# Designing a minibinder for an Immunity protein 30 domain

The site on this Immunity protein 30 domain-containing protein from Acetivibrio clariflavus poses a problem of mixed chemistry. Its mostly helical surface carries many aspartates and glutamates, with hydrophobic side chains lying among them. A partner has to cover the nonpolar parts without stranding charged groups away from water. The binder here has 93 residues and meets the site with helices 1 and 3. All structures and effects on binding described here are model predictions, not laboratory measurements.

Target sequence: MDVNTYIKDLQKNKLLRTQEECEAFDNALEKLLNYQSKEILEDLFLVFDDSAKEEEVMFGLIHFLEDYEMNTYLNGLAKSLPKMLQNAKEWVLILNKRILNSEQYRNAYAEIIKVMEEQYKKLIINLMNEIKLDNPKKFESLVNDFISKIG

Starting binder: PPFVPRSDRKKYENLLKMARDLYEENYGPLSEEDLKIMKSVAAKLFLENKETLKQMNDDGGYGGNPLLKHLVGKVVRQVVKEARKAIEEAKAQ

Computed backbone of the complex, before any changes:
Amino acid sequence: MDVNTYIKDLQKNKLLRTQEECEAFDNALEKLLNYQSKEILEDLFLVFDDSAKEEEVMFGLIHFLEDYEMNTYLNGLAKSLPKMLQNAKEWVLILNKRILNSEQYRNAYAEIIKVMEEQYKKLIINLMNEIKLDNPKKFESLVNDFISKIG
Amino acid sequence: PPFVPRSDRKKYENLLKMARDLYEENYGPLSEEDLKIMKSVAAKLFLENKETLKQMNDDGGYGGNPLLKHLVGKVVRQVVKEARKAIEEAKAQ
């Protein structure tokens, strides 16, 4: 079983500084297609890094994660946020914007966050307010609705 | 600009649509001039990856094939990357 090998390949190549790193990153995602389990979700979320040089290649990880069942994906994201924020805040913002733009995902995310511990609610509320303030034309109503639902 | 045979046109158009959608989601609307650049990049990458891309259905589906979906997604992301860089380069001139 080489799941840990492929996860380590993602981690080793996550800065995407060369064509070789980009190819190894994509090849690792390809190998992981057979192993999309809940147990590796946090490891996958922690691959995001704001220092990555090829945004489009890193988007392959977004597409990979979004192929998980909706509630599995959203729970994994929420639980990984404290660690992701250390080095991947811009990617966290992108993921949350994508969730806000989907009514189904936005509502499911609100239900998940609503019953989580206070530290997670505070982190999410802070992130959502940052999204709202940065682009109120697009996100103000979506963020206000989301925050009202998490109580 | 690279030529895509008529028999492959629907699959090329699906690639272009997916790449345009991903680009505009991340970088905003493409101008007519920038779209010409993306069309050329998409044609080049279609031809370089034609064995993979011809496996798509004409309507853009994957027949439930997760490997095909992954490989097509990789080409889409590469079109977006190369188009962004070519557009940036054209604007620097």

Every replacement is made in the binder, on the running best, which is initially the starting sequence.

## The region around target E56

The first design makes the replacement R77S in helix 3. The arginine lies against target E56, F59, G60 and H63 and hydrogen-bonds to H63. The design scores far below the running best and is dropped. No reliable binding pose emerges, plausibly because serine is much too short to span those residues.

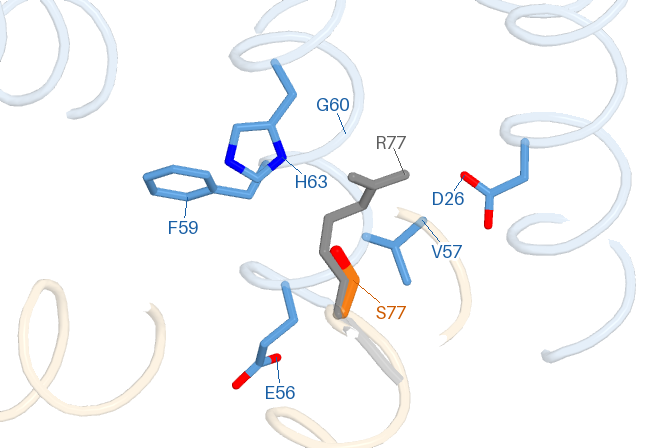
R77S laid onto the earlier pose near target E56, F59, G60 and H63, with the old side chain gray, the new one orange and target residues blue. The close-ups each come from a single predicted structure, whose polar contacts are dashed; the description keeps to bonds found in a majority of the models.

L71V+R77K changes the same arginine along with a leucine that only grazes target E30. This pair also scores far below the running best, and the model cannot place it with confidence. Lysine keeps the charge but lacks arginine's flat, hydrogen-bonding guanidinium group. That may be the cause, although a cost from L71V cannot be excluded.

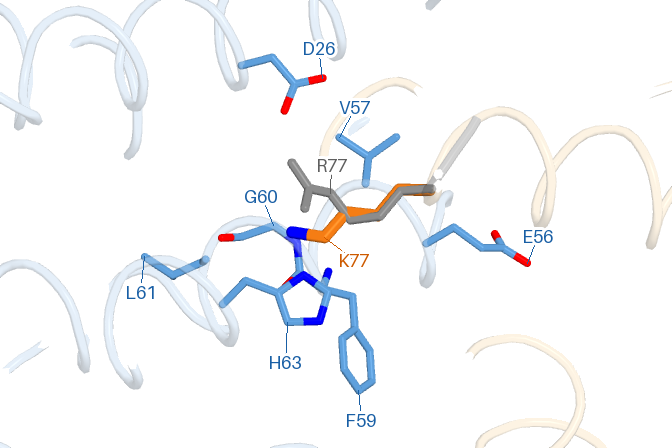
R77K laid onto the earlier pose, with target E56, F59, G60 and H63.

In helix 1, Y27F alters a tyrosine that hydrogen-bonds to target E56. The result scores far below the running best. Phenylalanine merely brushes target E55 and E56, while binder R77 loses its packing on target H63 and binder K85 its salt bridge to target E54. Since only a hydroxyl is removed, its bond to the glutamate probably helps hold the binder in position.

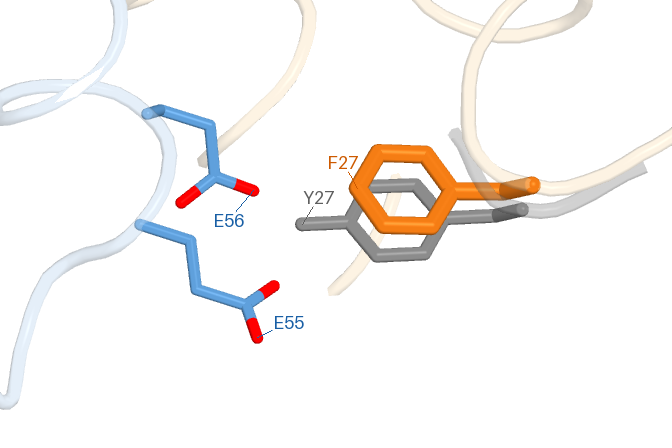
Y27F beside target E55 and E56.

## The patch around target E30

L67K replaces a helix 3 leucine that rests against target E30. It scores below the running best, which is still the starting binder. The lysine does form a salt bridge with E30, but an exposed ion pair competes with water and may be worth less than the leucine's packing.

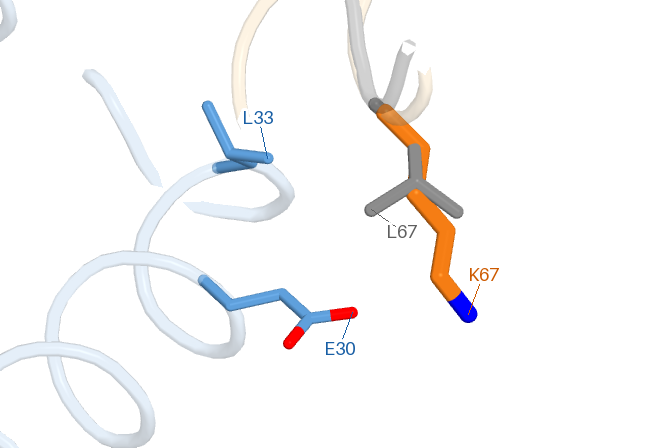
L67K with target E30 and L33.

Nearby, H70F changes a histidine that hydrogen-bonds to the backbone of target D26 and sits against target L29, E30 and L33. The design scores above the running best and takes its place. Phenylalanine gives up the hydrogen bond and keeps the packing. A nonpolar ring likely suits the two target leucines better than a polar imidazole does.

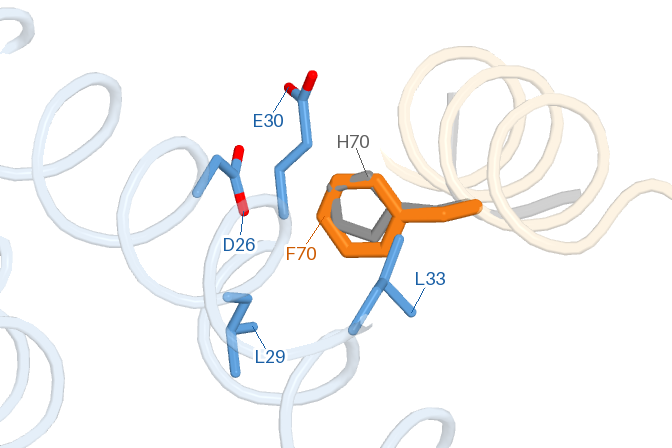
H70F among target D26, L29, E30 and L33.

## Both helices along the target face

L22F+K74E changes one residue in each helix. Binder L22 contacts target F59 and H63, and binder K74 lies against target D26. Together the replacements score below the running best and are set aside. F22 keeps the leucine's partners and adds target E56, while E74 brings a negative charge close to D26. Repulsion is a likely cause, but this design alone cannot separate the two replacements.

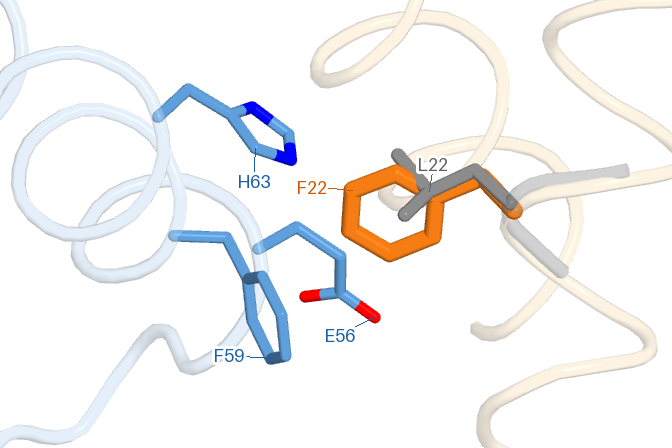
L22F with target E56, F59 and H63.

Next is K81Y in helix 3, where the lysine of the running best leans on target E56. It scores far below the running best. The tyrosine lies on target E54 instead, and other contacts rearrange. Binder R77 loses its packing on target F59 and its hydrogen bond to H63, pairing with target D26, and binder L22 leaves H63. Binder K74 gains a salt bridge to target E30, and binder E25 touches F59. The rigid ring seems to push the binder into a poorer position.

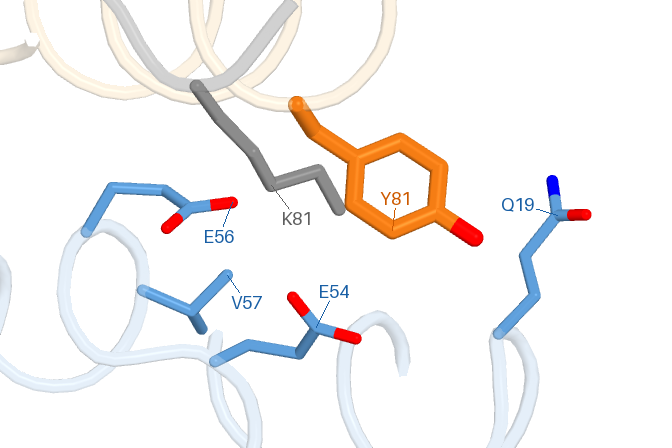
K81Y near target E54, E56 and V57.

R77L+V80I replaces the arginine that spans target E56, F59, G60 and H63, plus a valine that contacts E56. The running best again stands, as the pair scores far below it. L77 reaches only F59 and H63, with no hydrogen bond, and I80 hardly meets E56. Binder Y27 loses its bond to E56, binder L22 leaves F59, and the salt bridges to target E54 and E55 reshuffle. Losing the arginine is the likelier cause, though V80I may contribute.

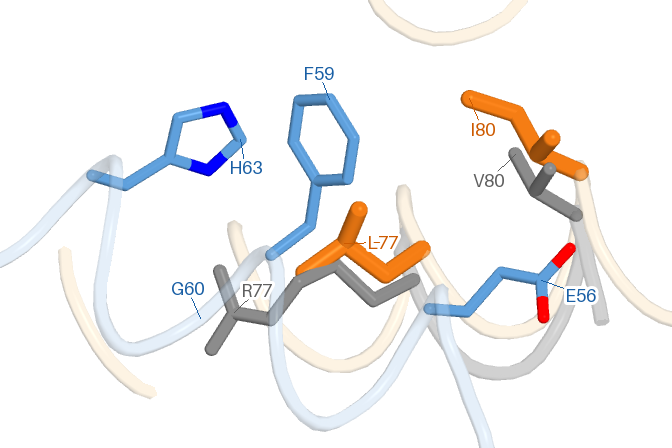
R77L+V80I with target E56, F59, G60 and H63.

On helix 1, E25L replaces a glutamate that forms a salt bridge with target R98. This design scores below the running best. The leucine settles against target F59, but the ion pair is gone and binder L22 loses contact with target H63. The added nonpolar contact apparently does not repay those losses.

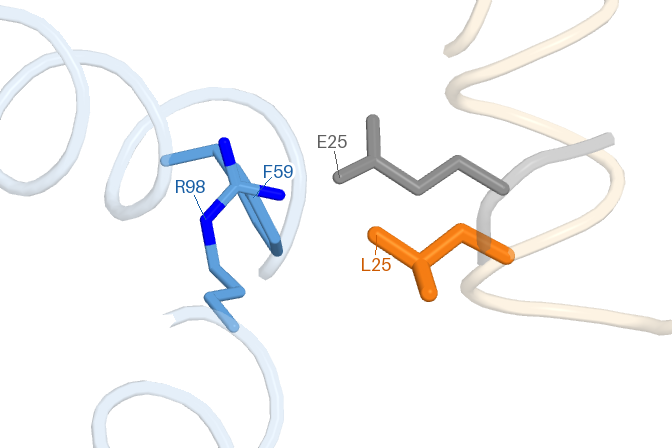
E25L with target F59 and R98.

R77H puts an imidazole in place of the arginine lying across target E56, F59, G60 and H63. It scores far below the running best, with no dependable pose. Histidine can hydrogen-bond, but it is shorter and mostly neutral, so it probably cannot reproduce arginine's combination of reach and charge.

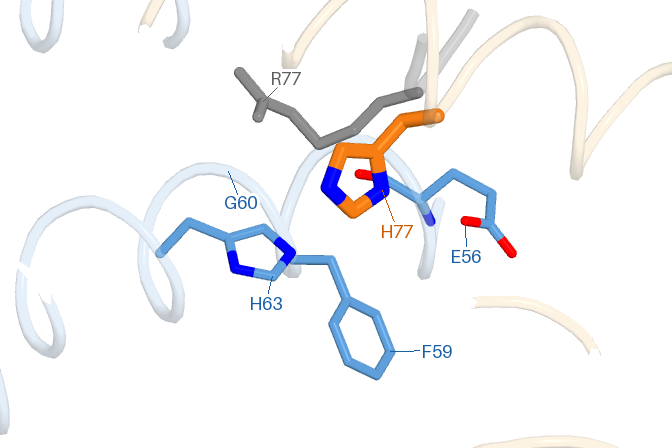
R77H with target E56, F59, G60 and H63.

## Helix 1 and the acidic edge

N26Y+R84K changes an asparagine that touches target F59 and an arginine that, in the running best, pairs with target E56. The design scores about level with the running best and is not kept. Y26 contacts target F59 and I94 and hydrogen-bonds to target R98, while K84 bridges to target E55 and E56. Binder K81 takes over the salt bridge to target E54 from binder K85, and binder R77 loses its packing on target H63. Gains and losses may cancel, and neither replacement can be judged separately.

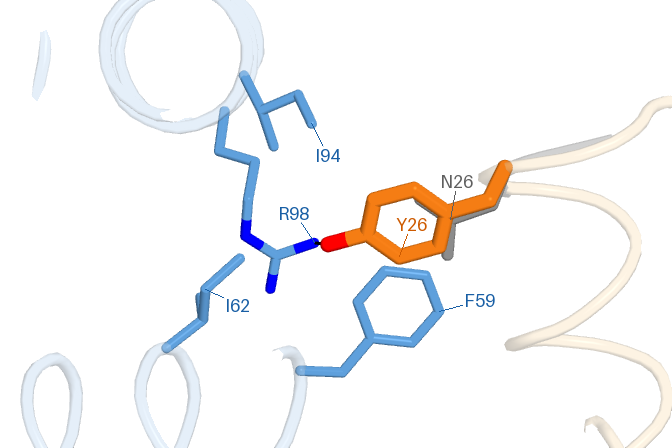
N26Y with target F59, I62, I94 and R98.

L22F now comes alone, replacing the leucine that sits against target F59 and H63. It scores above the running best and is carried forward with H70F. In this model the ring lies on target E56 and F59, and its broader face probably fits the target's aromatic side chain better. The result also points to K74E as the liability in the earlier pair, consistent with repulsion from target D26.

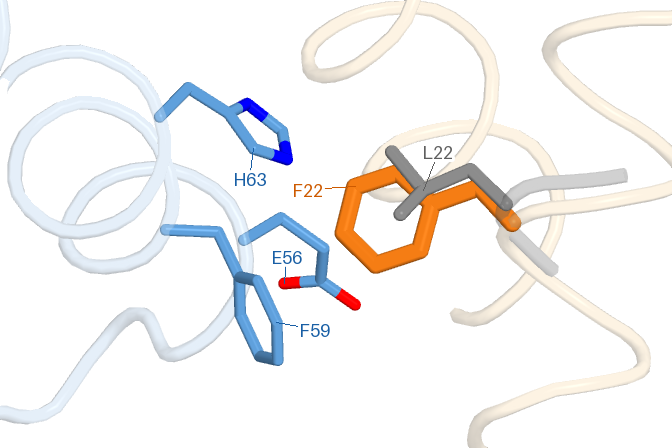
L22F beside target E56, F59 and H63.

K10R changes a helix 1 lysine with no consistent target contact. The design scores about even with the running best, so lysine stays. The arginine finds no lasting partner either, and binder K81 picks up a contact with target E54. Little effect is expected from a swap that preserves charge away from the interface.

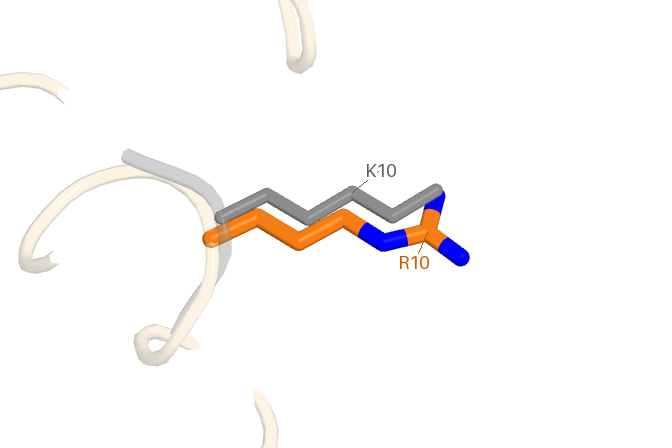
K10R, with no target residue near enough to be drawn.

In N26R+K81M, the outgoing asparagine touches target F59 and the outgoing lysine touches target E56. The combination scores above the running best, and both replacements are adopted. R26 keeps the F59 contact and adds a salt bridge to target E55, while M81 lies along target E54 and E56. Arginine plausibly complements the acidic edge, and flexible methionine may fit against the glutamates' carbon chains. The gain cannot be assigned to either one alone.

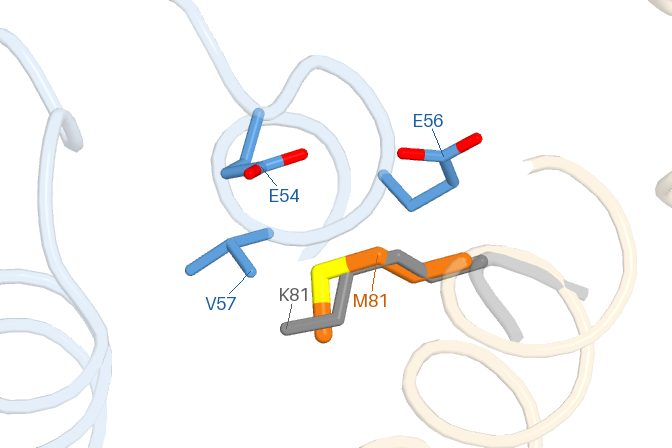
K81M with target E54, E56 and V57.

R77Y tries a large aromatic residue where arginine contacts target E56, F59, G60 and H63. This scores far below the running best and yields no trustworthy pose. Tyrosine offers size and a hydrogen-bonding group, but it is neutral and stiff, and likely cannot follow the arginine's path across the target helix.

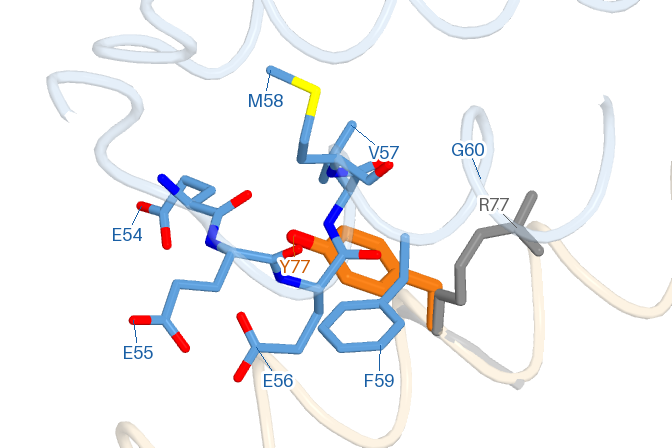
R77Y laid onto the earlier pose, with target E56, V57, F59 and G60.

M81F replaces the methionine lying along target E54 and E56. The design scores below the running best, and methionine is retained. Phenylalanine touches the same glutamates, but binder R84 and K85 both lose their salt bridges to E54, and binder F22 loses contact with E56. As with tyrosine here, a bulky ring appears to disturb the surrounding contacts.

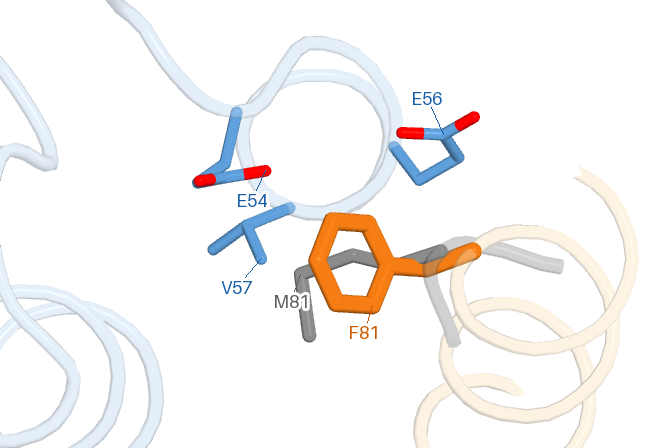
M81F with target E54, E56 and V57.

## The complete interface

The best design overall carries L22F+N26R+H70F+K81M. It scores far above the starting binder, and its interface is predicted with confidence.

Final binder: PPFVPRSDRKKYENLLKMARDFYEERYGPLSEEDLKIMKSVAAKLFLENKETLKQMNDDGGYGGNPLLKFLVGKVVRQVVMEARKAIEEAKAQ

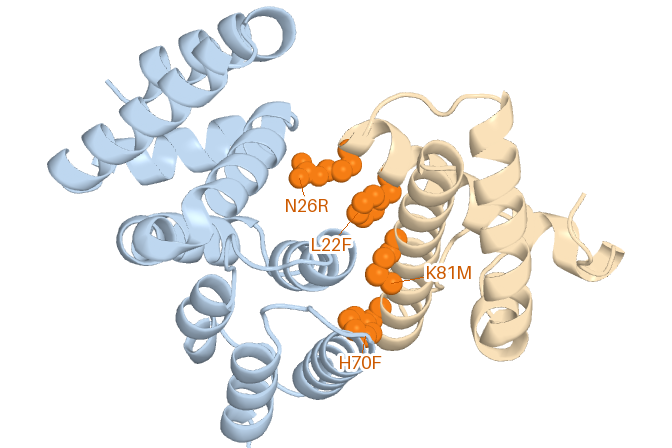
The final complex, with the target pale blue, the binder pale orange and the side chains that differ from the start as orange spheres.

## What the target wants from a binder

At the center, the predictions favor arginine at binder position 77, lying across target E56, F59, G60 and H63 and hydrogen-bonding to H63. Every design that replaces it scores far below the running best. They also favor tyrosine at position 27, whose hydroxyl bonds to target E56.

The nonpolar patches are predicted to prefer phenylalanine, at binder position 22 against target F59 and at position 70 against target L29 and L33. Leucine is favored over lysine at position 67, and glutamate over leucine at position 25.

Along target E54, E55 and E56, the favored arrangement combines positive side chains with a flexible, nonaromatic residue at position 81. Binder R26 and M81 are supported only as a pair. Binder R84 and K85 supply further modelled salt bridges, as does binder K69 with target D67, though none is tested alone.

The predictions argue against aromatic rings at position 81, a negative charge at position 74 beside target D26, and any replacement that gains a local contact at the expense of those made by binder Y27 and R77.